# Shaping a minibinder for a bacterial RNA polymerase alpha domain

How can a small helical protein hold a surface where greasy side chains lie among charged ones? It has to cover the nonpolar groups without stranding charges away from water. The target here is the DNA-directed RNA polymerase subunit alpha C-terminal domain-containing protein of Bacteroides fragilis, and the binder has 79 residues.

Target sequence: MTLEQADEDIPWLTVKLLSLNLLTELNLETRIKNCLRTLGIITVEDLLRYIKRGGGMRCLSGSRNFGAKSCKTLILELEKIGVMDSDGDSQLFKYIE

Starting binder: QNFGVDLEELERMVDEEPVLSSRIRRFFQRKIRKALRLRRLIEQEENPDERERLIEILRSMFSEAREQFAEVVALLRAQ

Folding the sequences together gives this model.
């Protein structure tokens, strides 16, 4: 049995949040924005997918340009727009494929 | 019979919009499927008062979906 038969409605607010551009909506250093761009991460959905597939926020530190301070800054900015809590978790992860 | 809304046009716009992710595309496809199902019920409804009530619901669903689609596309294309 597969889970394709249990497709759940996604809330409209969630669709809006997933569509937000990280590079314009968050107050991030240019260095951090460039790192996200290089990884192909533009939207909130892109970021959450990358984190979910990578097993956690630290998957972003695959380059030396993105360390623990950058992760903390990113979590704080995402919390400001309602995407994450202070621990770096998100109710939006359940909608990420 | 389209009852003043072109669901097929909106469906095509959603299906062909390259900026949508798969998850977001399915959100709109699901809304359109619900509207298409309602349209079929309207076509079979014999009570004129109930038929008109359902048409108003269909028009509201279409307006909402069209506005939401335009908003998401605007967000994604502004990047």
């Amino acid at each position: 049995m597969t889970l394709e038969q249990a497709d759940e409605d996604i809330p409209w607010l969630t669709v809006k949040l997933l569509s937000l551009n990280l590079l314009t909506e968050l107050n991030l250093e240019t260095r951090i924005k460039n790192c996200l761009r290089t990884l192909g991460i533009i939207t909130v959905e892109d970021l959450l997918r990358y984190i979910k597939r990578g097993g956690g926020m630290r998957c972003l530190s695959g380059s030396r340009n993105f360390g623990a301070k950058s992760c903390k800054t990113l979590i704080l900015e995402l919390e400001k727009i309602g995407v994450m809590d202070s621990d770096g978790d998100s109710q939006l992860f359940k909608y990420i494929e | 019979q389209n009852f003043g809304v072109d669901l097929e046009e909106l469906e095509r716009m959603v299906d062909e919009e390259p900026v949508l992710s798969s998850r977001i595309r399915r959100f709109f496809q699901r809304k359109i499927r619900k509207a298409l199902r309602l349209r079929r019920l309207i076509e079979q409804e014999e009570n004129p008062d109930e038929r008109e009530r359902l048409i108003e619901i269909l028009r509201s669903m279409f307006s909402e979906a069209r506005e939401q689609f335009a908003e998401v596309v605007a967000l994604l294309r502004a990047q």

Every structure and binding outcome here is a prediction, with no measurement behind it. Each variant carries swaps in the binder and is compared with the parent, the best design so far.

## R to K at position 26, V to P at position 72

The binder's R26, in helix 2, forms a salt bridge with target E97, while its V72, in helix 3, rests against target W12. Do these swaps improve or worsen binding?

They are predicted to worsen it greatly, and no reliable complex emerges. Lysine keeps the charge, but proline cannot donate a helical backbone hydrogen bond, making it the likelier culprit.

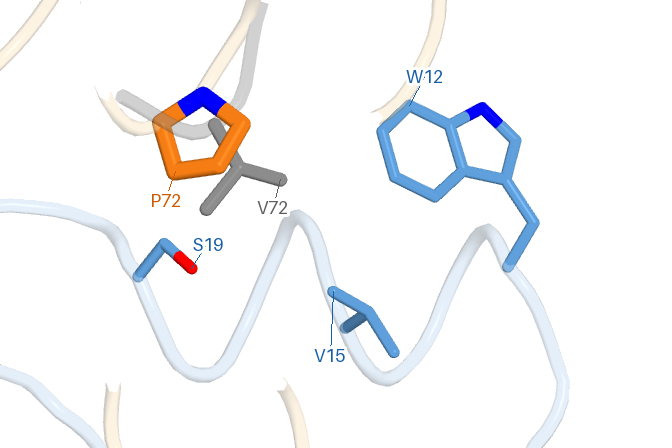
V to P at position 72, laid onto the parent's pose near target W12, V15 and S19, with the old side chain gray, the new orange and target residues blue. Throughout, dashed lines are the polar contacts of just the one model drawn; the description keeps to bonds found in a majority of the models.

## Q to V at position 68, L to F at position 75

In the binder's helix 3, Q68 lies against target W12 and L75 against target S19. How is binding affected?

Very negatively, by prediction, with no dependable pose. Valine is short and a poor helix former, and phenylalanine may be too bulky beside S19. Either could be responsible.

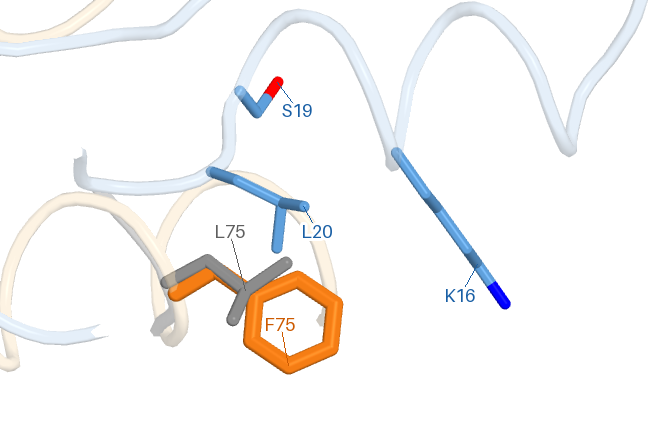
L to F at position 75, with target K16, S19 and L20.

## R to L at position 23, Q to L at position 68

The binder's R23, in helix 2, touches target I10 and E97 and hydrogen-bonds to the backbone of Y95. Binder Q68 meets target W12. What happens to complex formation?

It is predicted to be disfavored. L23 contacts target I10 and I96, and L68 contacts W12 and K16. However, binder E71 and V72 come away from W12, and R30 stops packing against target D9. The leucines may gain contacts at their neighbors' expense.

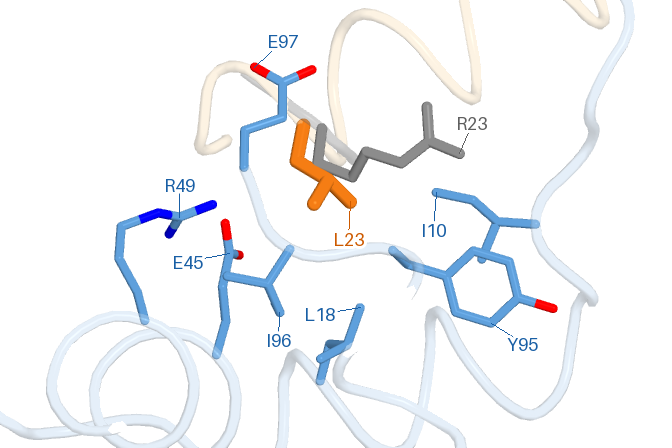
R to L at position 23, with target I10, E45, Y95, I96 and E97.

## S to Q at position 22, E to L at position 71

Binder S22, in helix 2, only grazes target E97. Binder E71, in helix 3, lies against target W12 and K16 and forms a salt bridge with the latter. What is the binding verdict?

Indifferent: no real change is predicted, and the parent stays. Q22 remains peripheral, L71 still covers W12 and K16, and binder L75 gains contact with target L20. The salt bridge seems replaceable by nonpolar packing.

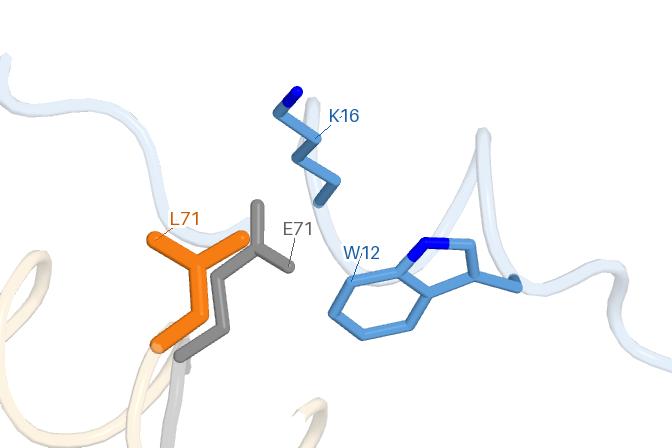
E to L at position 71, with target W12 and K16.

## I to L at position 24, F to L at position 27

In the binder's helix 2, I24 sits on target V15, and F27 spans target I10, W12 and V15. Is binding compromised?

Yes, severely in the prediction, which finds no convincing arrangement. Both positions stay hydrophobic, so shape probably matters: leucine branches differently from isoleucine and lacks phenylalanine's broad face.

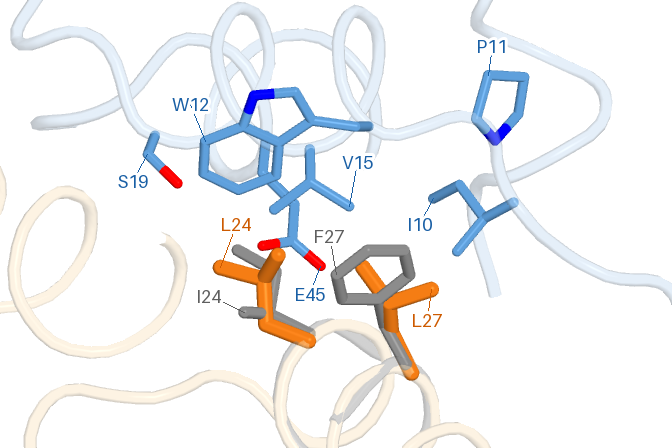
F to L at position 27 and I to L at position 24, laid onto the parent's pose near target I10, W12 and V15.

## F to Y at position 28, K to R at position 34

Also in helix 2, binder F28 brushes target W12, and K34 forms a salt bridge with target D9. Is this pair favorable or unfavorable for binding?

Strongly unfavorable, as modelled, with no trustworthy pose. Both swaps are conservative, and the contacts do not explain so large a loss.

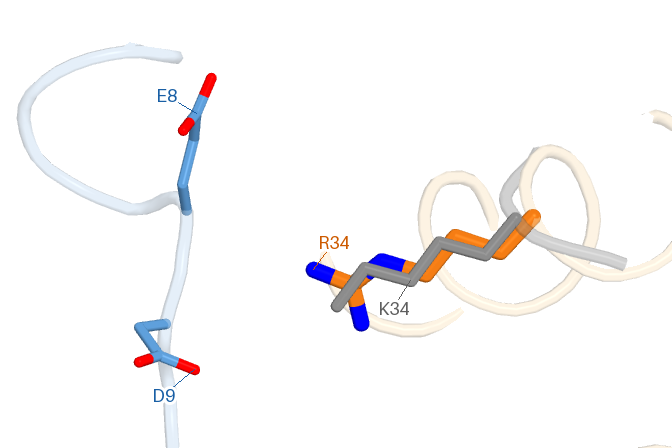
K to R at position 34, with target E8 and D9.

## R to D at position 23, R to E at position 26

Binder R23 reaches target I10, Y95 and E97, and binder R26 pairs with E97. Does making both acidic improve or worsen binding?

It is predicted to worsen it sharply. D23 forms a salt bridge with target R49 but sits close to the like-charged E45. E26 finds no steady partner, and binder R30 loses its packing on target D9. Repulsion and lost cover over I10 may outweigh the new ion pair.

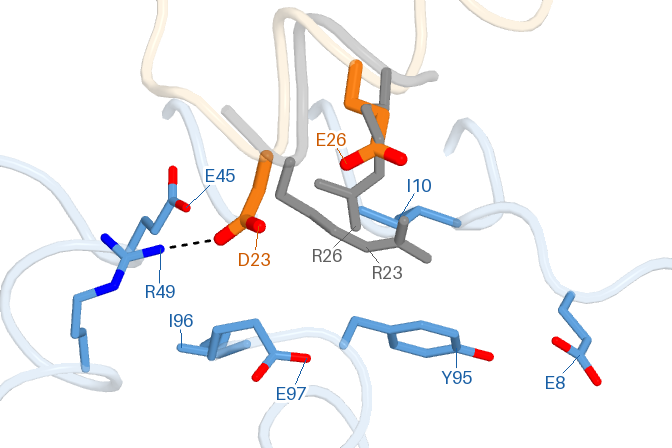
R to D at position 23 and R to E at position 26, with target I10, E45, R49 and E97.

## R to Y at position 23, R to N at position 26

The parent's R23 again starts against target I10, Y95 and E97, with its R26 bridging to E97. How is binding affected by these neutral replacements?

Very negatively, by prediction, and the binder cannot be placed reliably. A rigid ring may fit poorly at 23, and asparagine tends to weaken helices, but their effects cannot be separated.

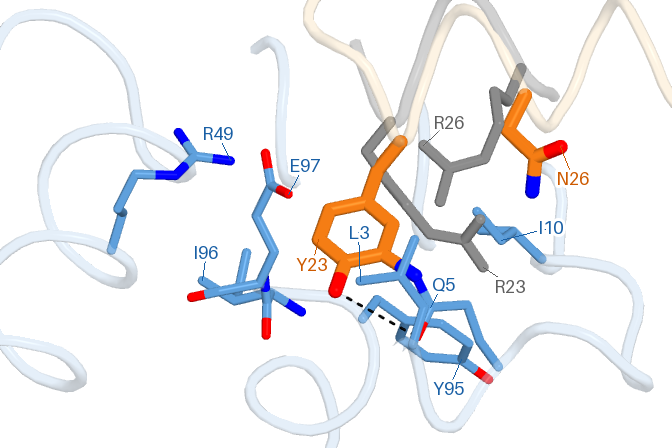
R to Y at position 23 and R to N at position 26, with target I10, R49, Y95 and E97.

## R to V at position 26, F to L at position 27

Binder R26 pairs with target E97, and F27 covers target I10, W12 and V15. What happens to complex formation?

It is predicted to be heavily disfavored, leaving no credible pose. Both variants with leucine at 27 fare this way, which suggests the ring matters, although each carries another swap.

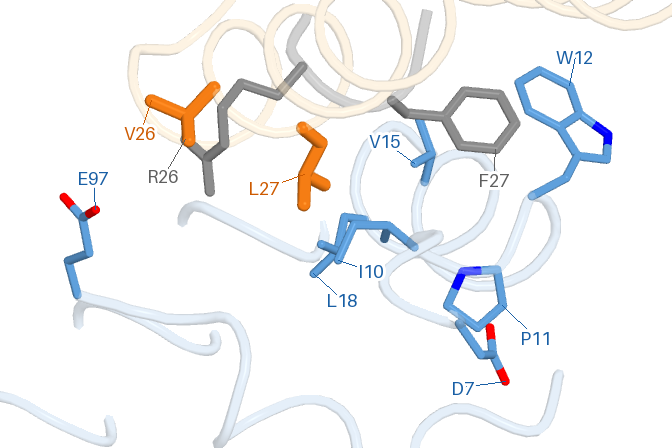
F to L at position 27 and R to V at position 26, with target I10, W12, V15 and E97.

## R to K at position 30, E to M at position 71

Binder R30, in helix 2, lies along target D9 and forms a salt bridge with it. Binder E71 meets target W12 and pairs with K16. What is the binding verdict?

Indifferent: predicted binding is about the same, and the parent stays. K30 keeps the salt bridge without the packing, and M71 contacts W12 and K16. Again, an uncharged side chain seems adequate at 71.

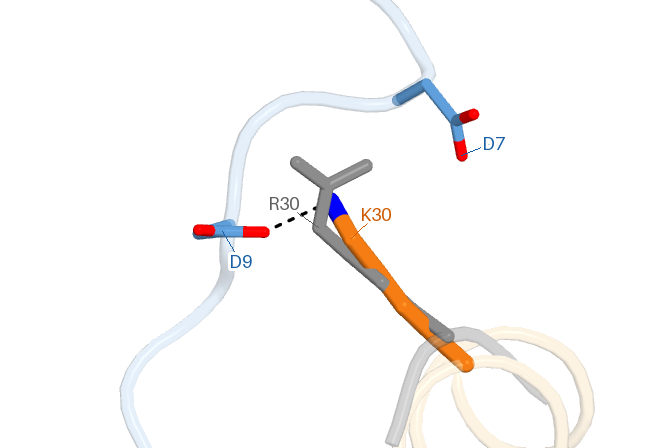
R to K at position 30, with target D7 and D9.

## S to T at position 22, E to D at position 71

Binder S22 skims target E97, while E71 extends to target W12 and K16. Is binding compromised?

Yes, predicted binding falls a long way. T22 stays marginal, but D71 has no steady target contact. Binder R30 also loses its packing on target D9, and K34 its salt bridge there. Aspartate keeps the charge with one carbon fewer, so reach probably counts for more than charge at 71.

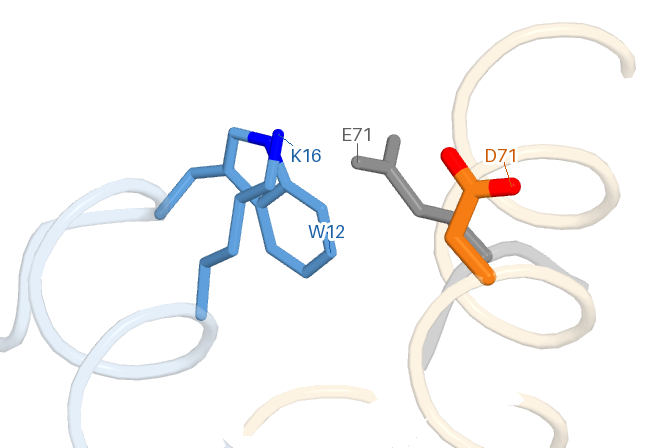
E to D at position 71, with target W12 and K16.

## L to I at position 20, K to R at position 31

Neither binder L20, in the loop before helix 2, nor K31, within that helix, steadily touches the target. Are these swaps favorable or unfavorable?

Highly unfavorable in the prediction, with no well-defined complex. The contacts offer no explanation, though the binder's own packing could be disturbed.

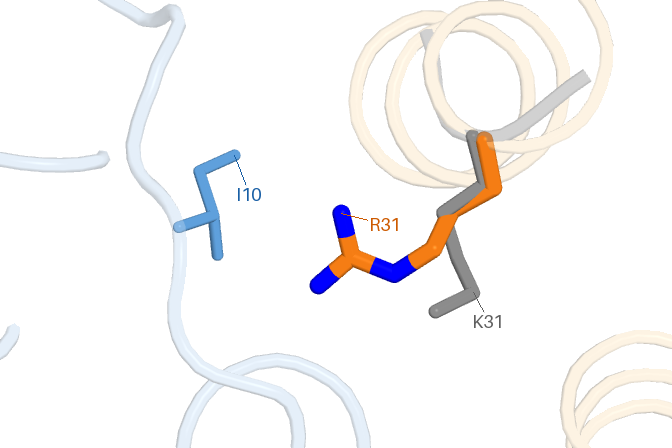
K to R at position 31, with target I10.

## R to I at position 23, R to E at position 26

Binder R23 contacts target I10 and E97 and the Y95 backbone, and R26 pairs with E97. Do these swaps improve or worsen binding?

They are predicted to improve it, and this variant becomes the parent. I23 settles against target I96, E26 has no steady partner, and binder R30 stops packing on target D9.

The earlier variant with D23 and E26 differs only at 23, so isoleucine clearly outperforms aspartate there in the models. It probably offers nonpolar contact without repelling target E45. Whether E26 helps is unknown.

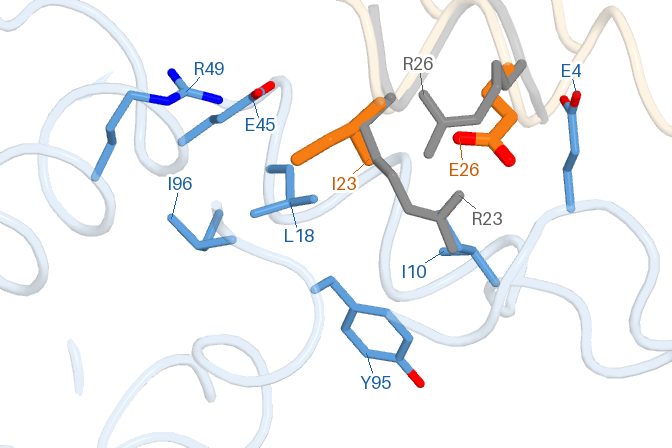
R to I at position 23 and R to E at position 26, with target I10, E45, Y95 and I96.

## E to K at position 56, E to R at position 64

Binder E56 and E64, both in helix 3, make no steady contact with the target. How is binding affected by reversing their charges?

Negatively, by prediction. K56 stays clear of the target and R64 only brushes W12, so direct contacts do not account for the decline.

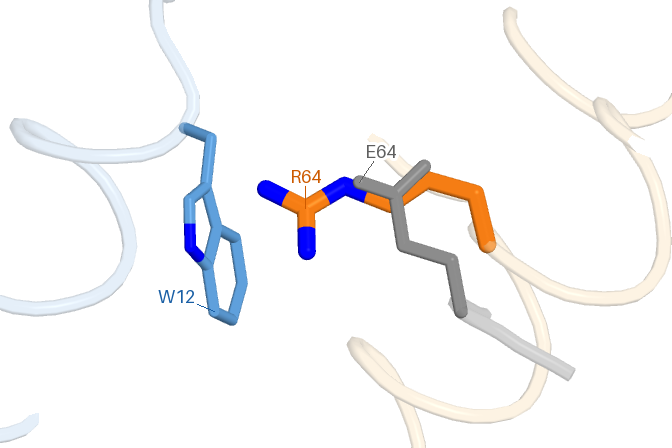
E to R at position 64, with target W12.

## I to R at position 23, I to T at position 24

The parent's I23 rests on target I96, and its I24 on target V15. What happens to complex formation?

It is predicted to be strongly disfavored. R23 touches target I10, hydrogen-bonds to the Y95 backbone and forms a salt bridge with D7. T24 still meets V15, but brings a hydroxyl to a greasy contact. That may be costly, though the return of arginine could also contribute.

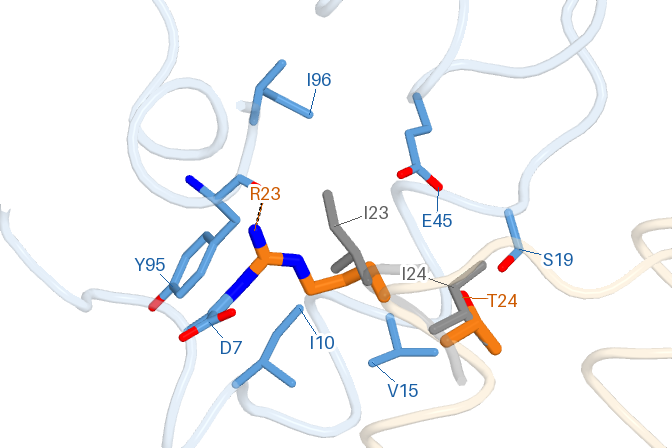
I to R at position 23 and I to T at position 24, with target D7, I10, V15 and Y95.

## E to S at position 26, L to I at position 75

The parent's E26 has no steady target partner, and its L75 lies against target S19 and L20. What is the binding verdict?

Unfavorable: weaker binding is predicted. S26 also lacks a partner, and I75 keeps S19 but loses L20. Binder I23 gains contact with target E45, while binder E71 leaves W12. Isoleucine's branch near the backbone may seat helix 3 less well.

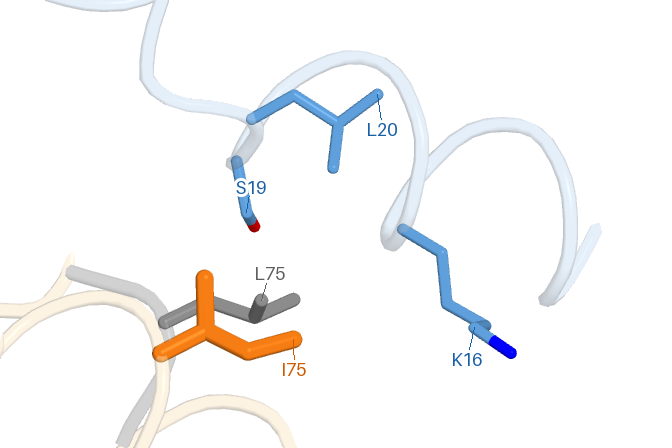
L to I at position 75, with target K16, S19 and L20.

## L to K at position 36, E to Y at position 71

Binder L36, in helix 2, has no steady target contact. Binder E71 lies against target W12 and forms a salt bridge with K16. Is binding compromised?

No, it is predicted to strengthen, and both swaps are kept. Y71 contacts W12 and K16, while K36 stays off the target. Binder I23 now meets target I10 and Y95, and E26 meets I10, although R30 loses its salt bridge with target D9. Tyrosine plausibly gives the tryptophan and the lysine's carbon chain a broad surface, but an indirect effect of K36 cannot be excluded.

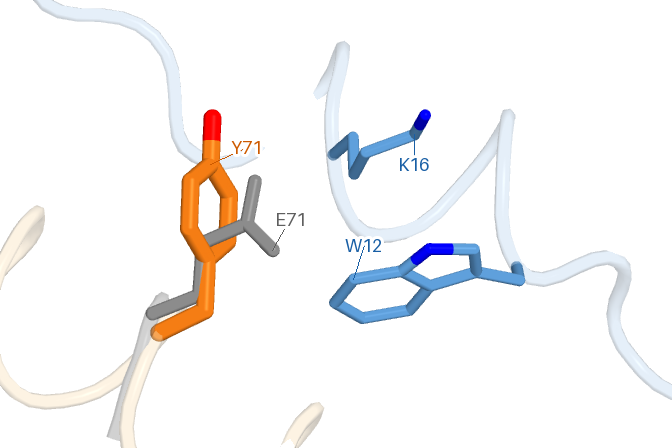
E to Y at position 71, with target W12 and K16.

## What the target wants from a binder

The last variant is the best overall, with a confidently modelled interface and far better predicted binding than the start. It carries R to I at position 23, R to E at position 26, L to K at position 36 and E to Y at position 71.

Final binder: QNFGVDLEELERMVDEEPVLSSIIREFFQRKIRKAKRLRRLIEQEENPDERERLIEILRSMFSEAREQFAYVVALLRAQ

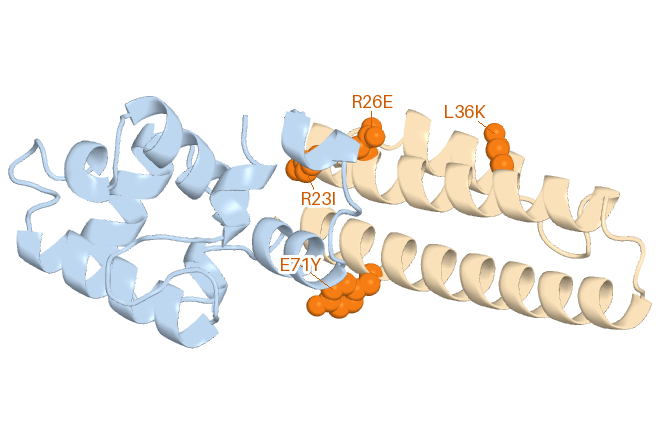
The whole final complex, with the target pale blue, the binder pale orange and side chains that differ from the start as orange spheres.

The predictions favor close nonpolar cover of target I10, W12 and V15. In the binder's helix 2, that means isoleucine at 23 and 24 and phenylalanine at 27. In helix 3, Q68, V72 and Y71 gather around W12. Position 71 appears to need enough reach for W12 and K16, with tyrosine in the best design, while binder L75 and L76 cover target S19.

Polar contacts line the edges. Binder S21 hydrogen-bonds to target E45, R30 to the E8 backbone, and Q79 to N21 and the S19 backbone. The starting salt bridges with target D9, K16 and E97 appear dispensable.

The predictions argue against aspartate at binder position 23 or 71, proline within helix 3, and reshaping positions 24, 27 or 75. Because the swaps come in pairs, most of these warnings remain inferences, and even conservative swaps away from the interface can accompany large predicted losses.